# Editing a nanobody against a carrier-protein synthase, one trial at a time

Target, holo-[acyl-carrier-protein] synthase from Spirochaetia (possibly one domain of it): MIHGIGVDIVHVPEFAAALKEPGTTFFQRYFSRVECDYCEFAPYDQRAYRYAVRYAAKEACLKALDGARIHSPAAFRFEYPEASVCKDEYGRPYFQFHGRLADYVSALQLQSRLSLSHTGDYAIAQVSMECVV

Starting binder, a nanobody: QVQLVESGGGLVQAGGSLRLSCAASGRISSNYRIGWFRQAPGKERDIVAAIYWSDGSTYYADSVKGRFTISRDNAKNTVYLQMNSLKPEDTAVYYCNAEKQTGYTWEPVDSWGQGTQVTVSS

This is the structural model for those sequences.
Amino acid sequence: MIHGIGVDIVHVPEFAAALKEPGTTFFQRYFSRVECDYCEFAPYDQRAYRYAVRYAAKEACLKALDGARIHSPAAFRFEYPEASVCKDEYGRPYFQFHGRLADYVSALQLQSRLSLSHTGDYAIAQVSMECVV
Amino acid sequence: QVQLVESGGGLVQAGGSLRLSCAASGRISSNYRIGWFRQAPGKERDIVAAIYWSDGSTYYADSVKGRFTISRDNAKNTVYLQMNSLKPEDTAVYYCNAEKQTGYTWEPVDSWGQGTQVTVSS
Repeated sequence: MIHGIGVDIVHVPEFAAALKEPGTTFFQRYFSRVECDYCEFAPYDQRAYRYAVRYAAKEACLKALDGARIHSPAAFRFEYPEASVCKDEYGRPYFQFHGRLADYVSALQLQSRLSLSHTGDYAIAQVSMECVV
Repeated sequence: QVQLVESGGGLVQAGGSLRLSCAASGRISSNYRIGWFRQAPGKERDIVAAIYWSDGSTYYADSVKGRFTISRDNAKNTVYLQMNSLKPEDTAVYYCNAEKQTGYTWEPVDSWGQGTQVTVSS
């Protein structure tokens, strides 16, 4: 049973500029240590894309969680690093949830699906949240 | 700033081995990592391997994992790339570069050197 669906699109050059702002808290606010390590093990010109698509994934995740709460306020404050984007041994993206978000997802018996893509100047993420038995 | 000089390239037959050296002119602090990169003709420069100075941990590109080994000699202020089971697709100019950790990211501290040519014949 679908609980919610989310999509987000990021303009990579604008996102890259935000990452370079002096004194930024962007990395701390939006990414886990594991995600930073993955994004930083890339050619210099590819690092911004890796961050951008992960940011899109977290925004899409938030939207998917809110899908069942139309006309209702958010259930709790969404902490972006708690939705860590990982890759399996075949390169497929998935979420590893931590902290309060993990407790929330577990209590509702939700399972996420994540798809990522980019072309030209844009990165996109799609997330579905499903209630499982 | 730390200056790095690559050496040890050459012509080798497929299946052969080479060891590249990256000699640093200055002290390498614990907040640095040293990376090996390569650029084949007509292609973008790509990261091959990295070694983190703080704890000596290493990372490898999938295309070289199990064949290449990055290591360091703190006394000689030198980083090595041992390349075994070489393939024609490993043919490239190889560069080393130092990156300094700034919060969660890594930034280059020097310009690219001349590099060292590795050519693998079939």

## The site

This enzyme attaches the phosphopantetheine arm to acyl carrier protein. The nanobody is modelled against a patch of helices and loops running from Phe27 to Tyr51. The patch mixes greasy and aromatic residues (Phe27, Phe41, Tyr44) with charged ones (Arg33, Asp37, Glu40, Arg47). Both chains are numbered sequentially, so antibody numbering schemes don't apply.

The structures are models, and every effect on binding is a prediction drawn from them, not a measurement. Each trial edits the best design so far, called the reference. An edit is carried forward only if the prediction improves.

## The CDR3 loop and its neighbours

Trial 1 made two edits: arginine 33 to serine in CDR1, and tyrosine 104 to serine in CDR3. Note re this pair: it is predicted to weaken affinity for the target, so the reference stayed. The binder's Arg33 had hydrogen-bonded to the backbone of target Glu40, though it sat near the like-charged Arg47. Tyr104 had packed on target Phe27 and Gln28. The variant's placement was too uncertain to read new contacts. Serine is much smaller than either residue, which may explain the loss, but the two edits can't be separated.

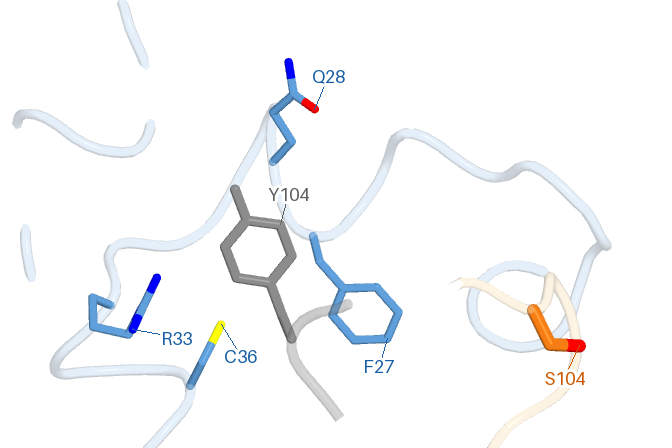
Tyrosine 104 to serine, with the old side chain in gray, the new one in orange and target residues Phe27, Gln28, Arg33 and Cys36 in blue; the variant is laid onto the earlier design's pose. Dashes in these pictures mark polar contacts in a single prediction; some don't hold up in repeat predictions, and the text doesn't count them.

Trial 2 paired glutamate 99 to methionine with tryptophan 106 to histidine. On this prediction, the pair would make binding weaker, and neither edit was kept. Glu99 had formed a salt bridge with target Arg47 and both hydrogen-bonded to and packed on Tyr44. Trp106 had packed on target Glu40, while its backbone hydrogen-bonded to Glu40 and Arg47. No trustworthy new pose emerged. Methionine has no charge to offer Arg47, a likely part of the problem, though the histidine may share the blame.

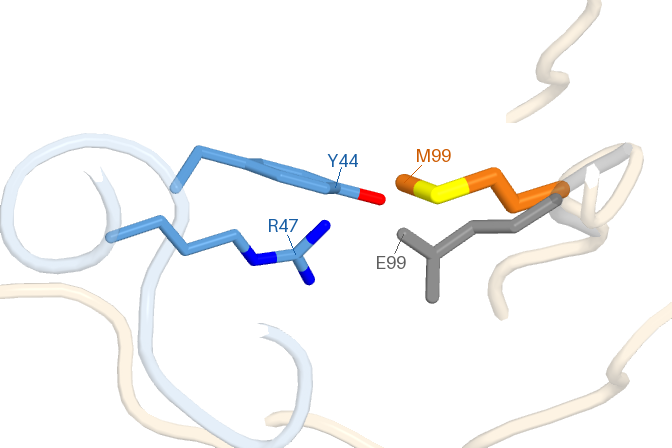
Glutamate 99 to methionine near target residues Tyr44 and Arg47, with the variant laid onto the earlier design's pose.

Trial 3 combined glutamate 99 to methionine with tyrosine 104 to tryptophan. For this variant, the predicted binding affinity declines, and the reference was unchanged. The same Glu99 contacts with Arg47 and Tyr44 were at stake, along with Tyr104's packing on Phe27 and Gln28. The model did not settle on a reliable arrangement for either new side chain. Losing the negative charge is again a plausible cause, and the effect of the larger aromatic at 104 remains unknown.

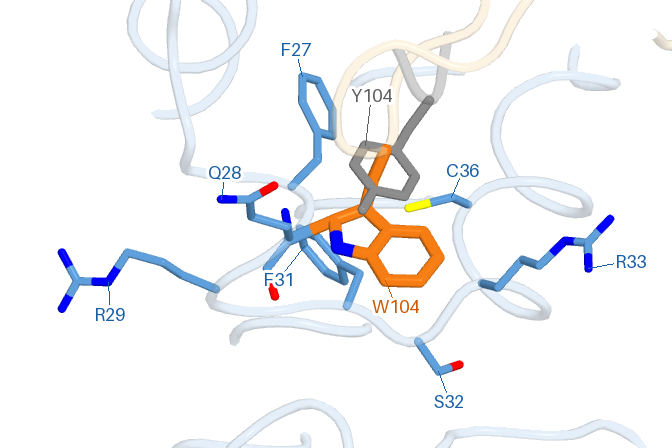
Tyrosine 104 to tryptophan, with target residues Phe27, Gln28, Arg29, Phe31, Ser32, Arg33 and Cys36.

Trial 4 made a single edit, proline 108 to alanine. If this binder is edited this way, it is predicted to bind the target less strongly, so proline stayed. Pro108 had packed on target Tyr44; what alanine does there could not be read with confidence. Proline's ring stiffens the loop and alanine's side chain does not, which may be why this modest change mattered.

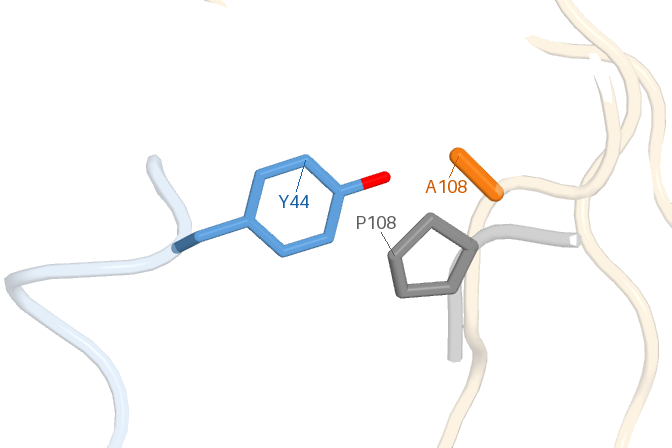
Proline 108 to alanine beside target residue Tyr44.

Trial 5 changed two CDR3 residues: threonine 105 to serine and proline 108 to leucine. Note re this pair: it is predicted to weaken affinity for the target, and it was set aside. Thr105 had packed on target Phe27 and Glu40, and Pro108 on Tyr44. The new contacts were again unclear. Leucine is greasy but lacks proline's stiffness, a possible reason, although the serine could also have contributed.

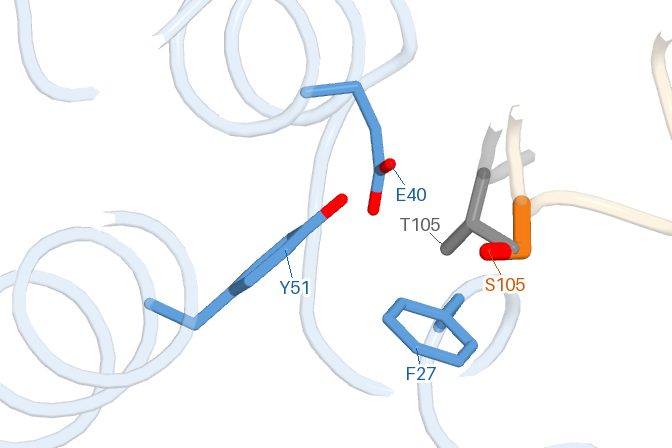
Threonine 105 to serine, with target residues Phe27, Glu40 and Tyr51.

Trial 6 joined tyrosine 59 to tryptophan, in CDR2, with tyrosine 104 to asparagine. On this prediction, the pair would make binding weaker, so both tyrosines remained. Tyr59 had packed on target Phe41, and Tyr104 on Phe27 and Gln28. With no dependable pose for the variant, the contacts don't show which edit did the harm.

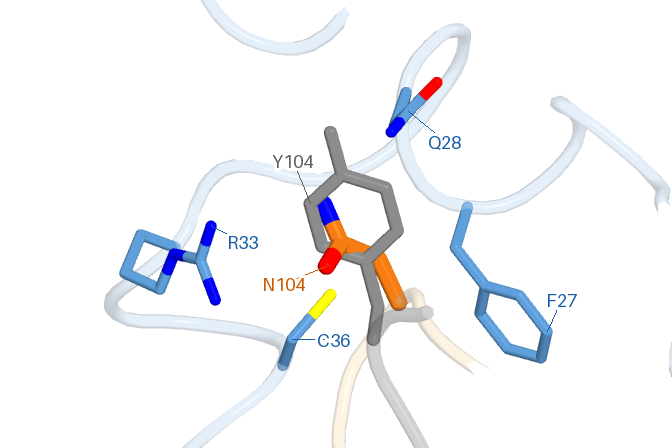
Tyrosine 104 to asparagine, with target residues Phe27, Gln28, Arg33 and Cys36.

Trial 7 paired serine 57 to arginine, in CDR2, with tyrosine 104 to arginine. For this variant, the predicted binding affinity improves by a large margin, and both edits were carried forward. Position 57 had no steady target contact before or after. Arg104 gave up Tyr104's packing on Phe27 but kept Gln28, added Cys36 and hydrogen-bonded to the backbone of Phe31, despite lying near the like-charged target Arg33.

The framework shifted too. The binder's Phe37 now packed on target Pro43, while Glu44 and the backbone of Arg45 hydrogen-bonded to Gln46. In exchange, Asn97 lost its hydrogen bond to Tyr44, and Glu99 its packing there. Arginine's length and polarity may suit position 104, but the pair shares the credit.

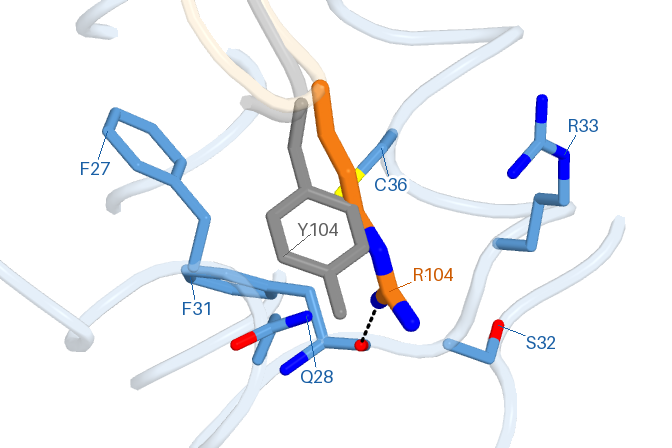
Tyrosine 104 to arginine, with target residues Phe27, Gln28, Phe31, Ser32, Arg33 and Cys36.

Trial 8 changed glutamate 99 to leucine. If this binder is edited this way, it is predicted to bind the target far less strongly, so glutamate was retained. In the updated reference, Glu99's contact was its salt bridge with target Arg47. Leucine's own placement was unclear, but it carries no charge and cannot replace that bridge. This time no second edit clouds the reading.

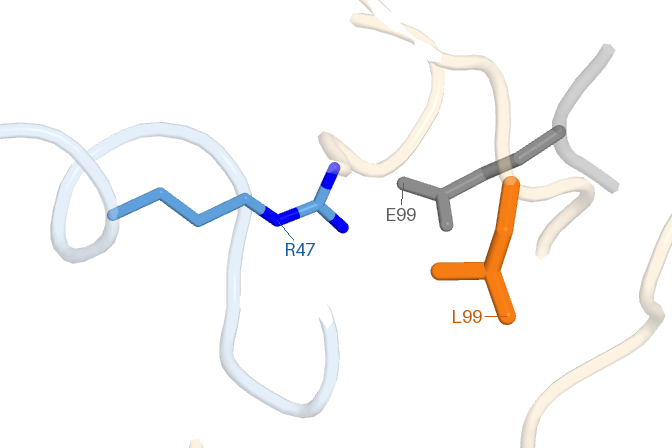
Glutamate 99 to leucine near target residue Arg47, with the variant laid onto the earlier design's pose.

## CDR2 at Phe41, and CDR3 beside Glu40

Trial 9 changed tyrosine 59 to lysine. Note re this edit: it is predicted to improve affinity for the target, and lysine joined the reference. Tyr59 had packed on target Phe41. Lys59 kept that packing and added a hydrogen bond to the backbone of Asp37. A flexible, more polar side chain seems to suit this spot, where a greasy residue and an acidic one lie close together.

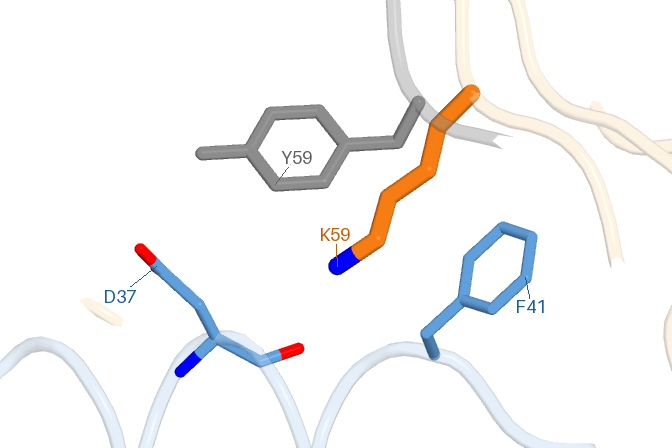
Tyrosine 59 to lysine, with target residues Asp37 and Phe41.

Trial 10 changed threonine 105 to alanine. On this prediction, the edit would make binding no different, so threonine stayed. Thr105 had packed on Phe27 and Glu40; Ala105 held on to Phe27 only. The small side chain left behind may be enough here, with the hydroxyl adding little.

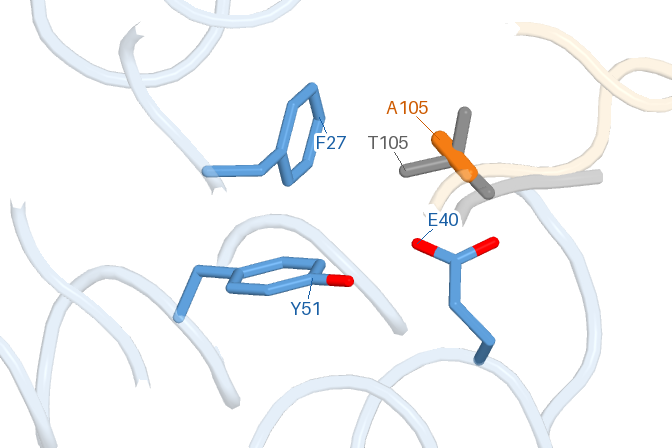
Threonine 105 to alanine, with target residues Phe27, Glu40 and Tyr51.

Trial 11 changed lysine 59 to isoleucine. For this variant, the predicted binding affinity declines sharply, and lysine was kept. Ile59 still packed on Phe41 but lost the hydrogen bond to Asp37's backbone, and the binder's Arg45 no longer packed on target Pro43. Isoleucine has no polar group, which may make it a poor fit beside Asp37.

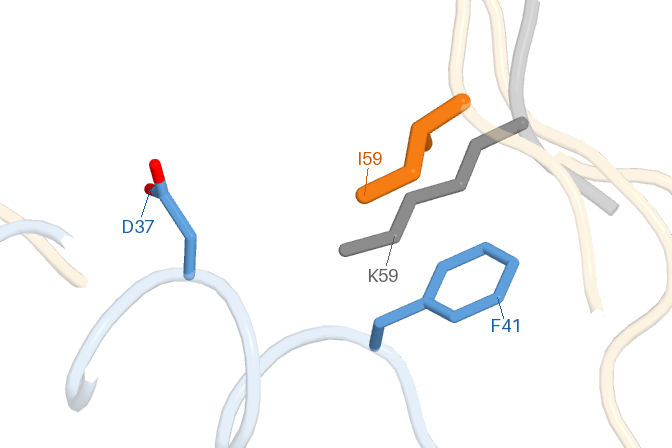
Lysine 59 to isoleucine, with target residues Asp37 and Phe41.

Trial 12 changed tryptophan 106 to tyrosine. If this binder is edited this way, it is predicted to bind the target just as strongly, so the reference stood. Tyr106 reproduced the packing on Glu40 and the backbone hydrogen bonds to Glu40 and Arg47, while the binder's Glu107 newly packed on Tyr44. Both residues are large aromatics, which probably explains the easy exchange.

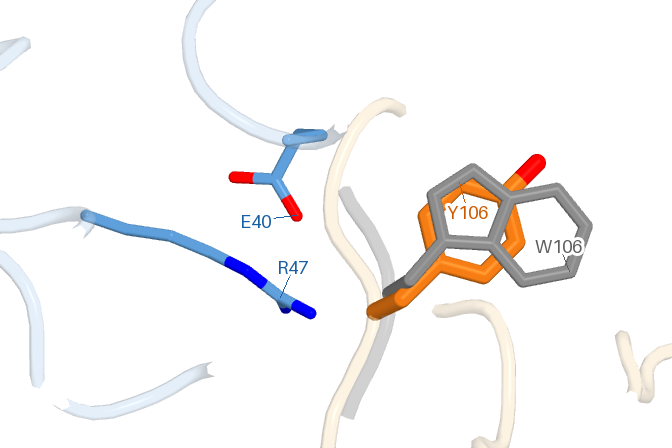
Tryptophan 106 to tyrosine, with target residues Glu40 and Arg47.

## CDR1 at Glu40, with CDR3 and CDR2 alongside

Trial 13 paired arginine 33 to isoleucine with tyrosine 52 to histidine, in CDR2. Note re this pair: it is predicted to weaken affinity for the target greatly, and it was dropped. Arg33's hydrogen bond to Glu40's backbone disappeared, and Ile33 made no steady contact. Tyr52 had only grazed Phe41, and His52 touched nothing consistently. Arg104 gained packing on Phe27 but lost its hydrogen bond to Phe31's backbone; Arg45 lost Pro43, while the binder's Asp46 gained a salt bridge with target Arg50. Isoleucine cannot make arginine's polar contact, a likely factor, but the histidine's share is unknown.

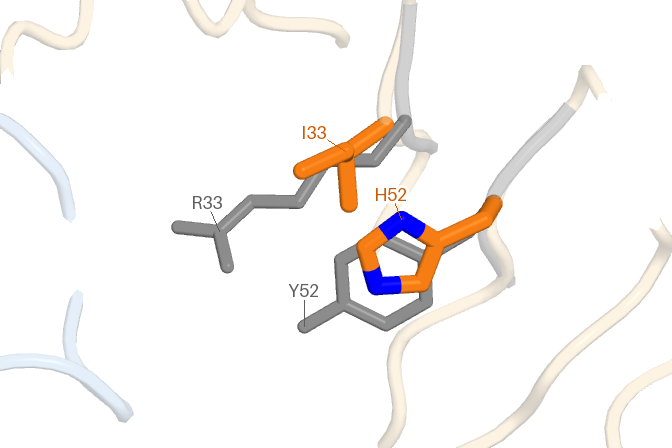
Arginine 33 to isoleucine and tyrosine 52 to histidine, with the old binder laid onto the new pose and no target residue close enough to be drawn.

Trial 14 combined arginine 33 to lysine with arginine 104 to glutamine. On this prediction, the pair would make binding weaker, so both arginines stayed. Lys33 remained near the like-charged Arg47 without the hydrogen bond to Glu40. Gln104 packed on Gln28 but gave up the hydrogen bond to Phe31's backbone and the packing on target Arg33 and Cys36. Glutamine is shorter than arginine, which may limit its reach, yet either edit could be responsible.

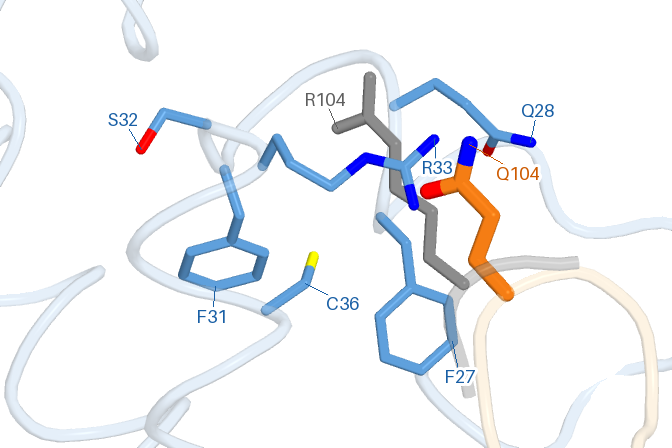
Arginine 104 to glutamine, with target residues Phe27, Gln28, Phe31, Ser32, Arg33 and Cys36.

Trial 15 tested arginine 33 to lysine alone. For this variant, the predicted binding affinity declines, and arginine was kept. As before, lysine stayed near Arg47 but lost the hydrogen bond to Glu40's backbone. Positive charge alone therefore seems insufficient at position 33; the lost hydrogen bond is the likelier reason.

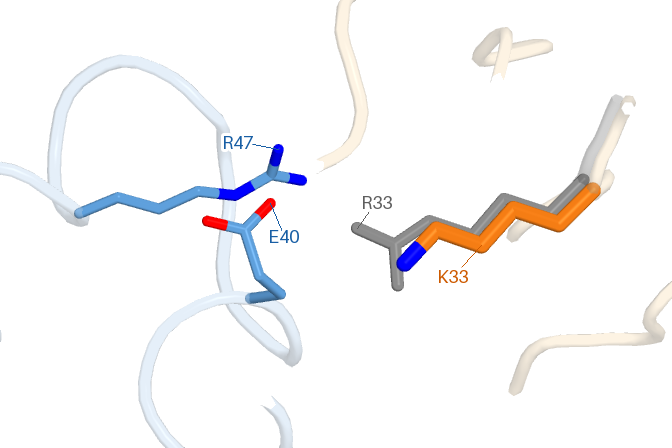
Arginine 33 to lysine, with target residues Glu40 and Arg47.

Trial 16 changed lysine 59 to asparagine. If this binder is edited this way, it is predicted to bind the target just as strongly, so lysine stayed. Asn59 kept the packing on Phe41 but not the hydrogen bond to Asp37's backbone. That bond therefore looks dispensable, perhaps because asparagine keeps the position polar.

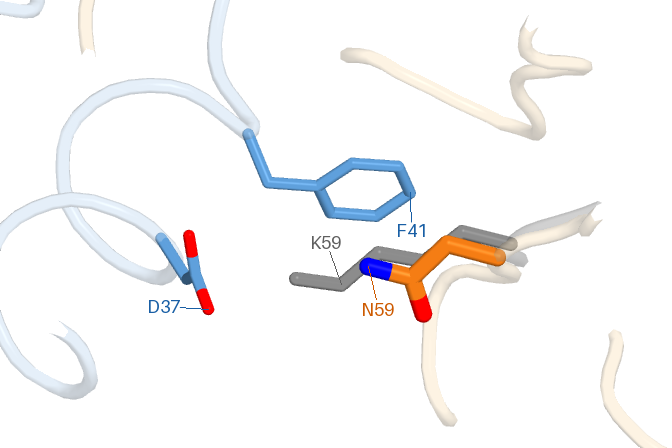
Lysine 59 to asparagine, with target residues Asp37 and Phe41.

## The resulting binder

The best design was the one reached in trial 9, carrying serine 57 to arginine, tyrosine 59 to lysine and tyrosine 104 to arginine. It is predicted to bind far better than the starting nanobody.

Final binder: QVQLVESGGGLVQAGGSLRLSCAASGRISSNYRIGWFRQAPGKERDIVAAIYWSDGRTKYADSVKGRFTISRDNAKNTVYLQMNSLKPEDTAVYYCNAEKQTGRTWEPVDSWGQGTQVTVSS

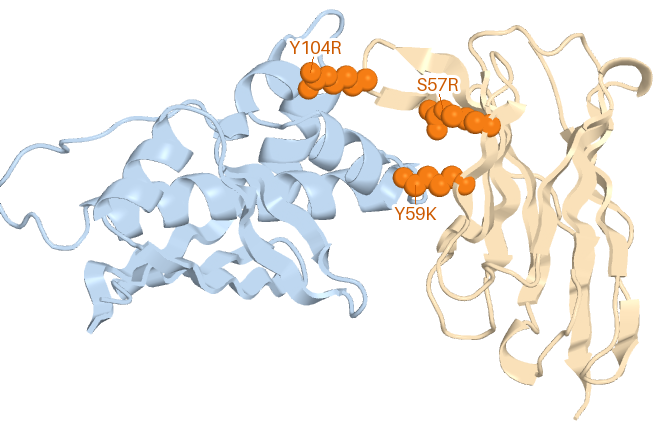
The whole final complex, with the target in pale blue, the binder in pale orange and the side chains that differ from the start as orange spheres.

## What this target wants from a binder

The predictions favor a negative charge at position 99, facing target Arg47. Leucine alone was sharply worse, and methionine fared poorly in both its pairings. At position 33 they favor arginine, which hydrogen-bonds to Glu40's backbone; lysine alone was worse, and serine and isoleucine failed only in company.

Position 59 favors a polar side chain that can still pack on Phe41. Lysine and asparagine were comparable, while isoleucine was far worse. Position 104 favors arginine, reaching Phe31's backbone and Cys36, but every edit there came with another, so this lesson is less certain.

Position 106 favors a large aromatic against Glu40, with tryptophan and tyrosine equivalent. Position 108 favors proline against Tyr44. Position 105 is more tolerant, since alanine matched threonine. Around these, the framework's Phe37, Arg45 and Ile47 contact Pro43, Gln46, Phe41 and Ala42, though none was edited.

The main things to avoid are greasy replacements at 59 and 99, and giving up arginine at 33.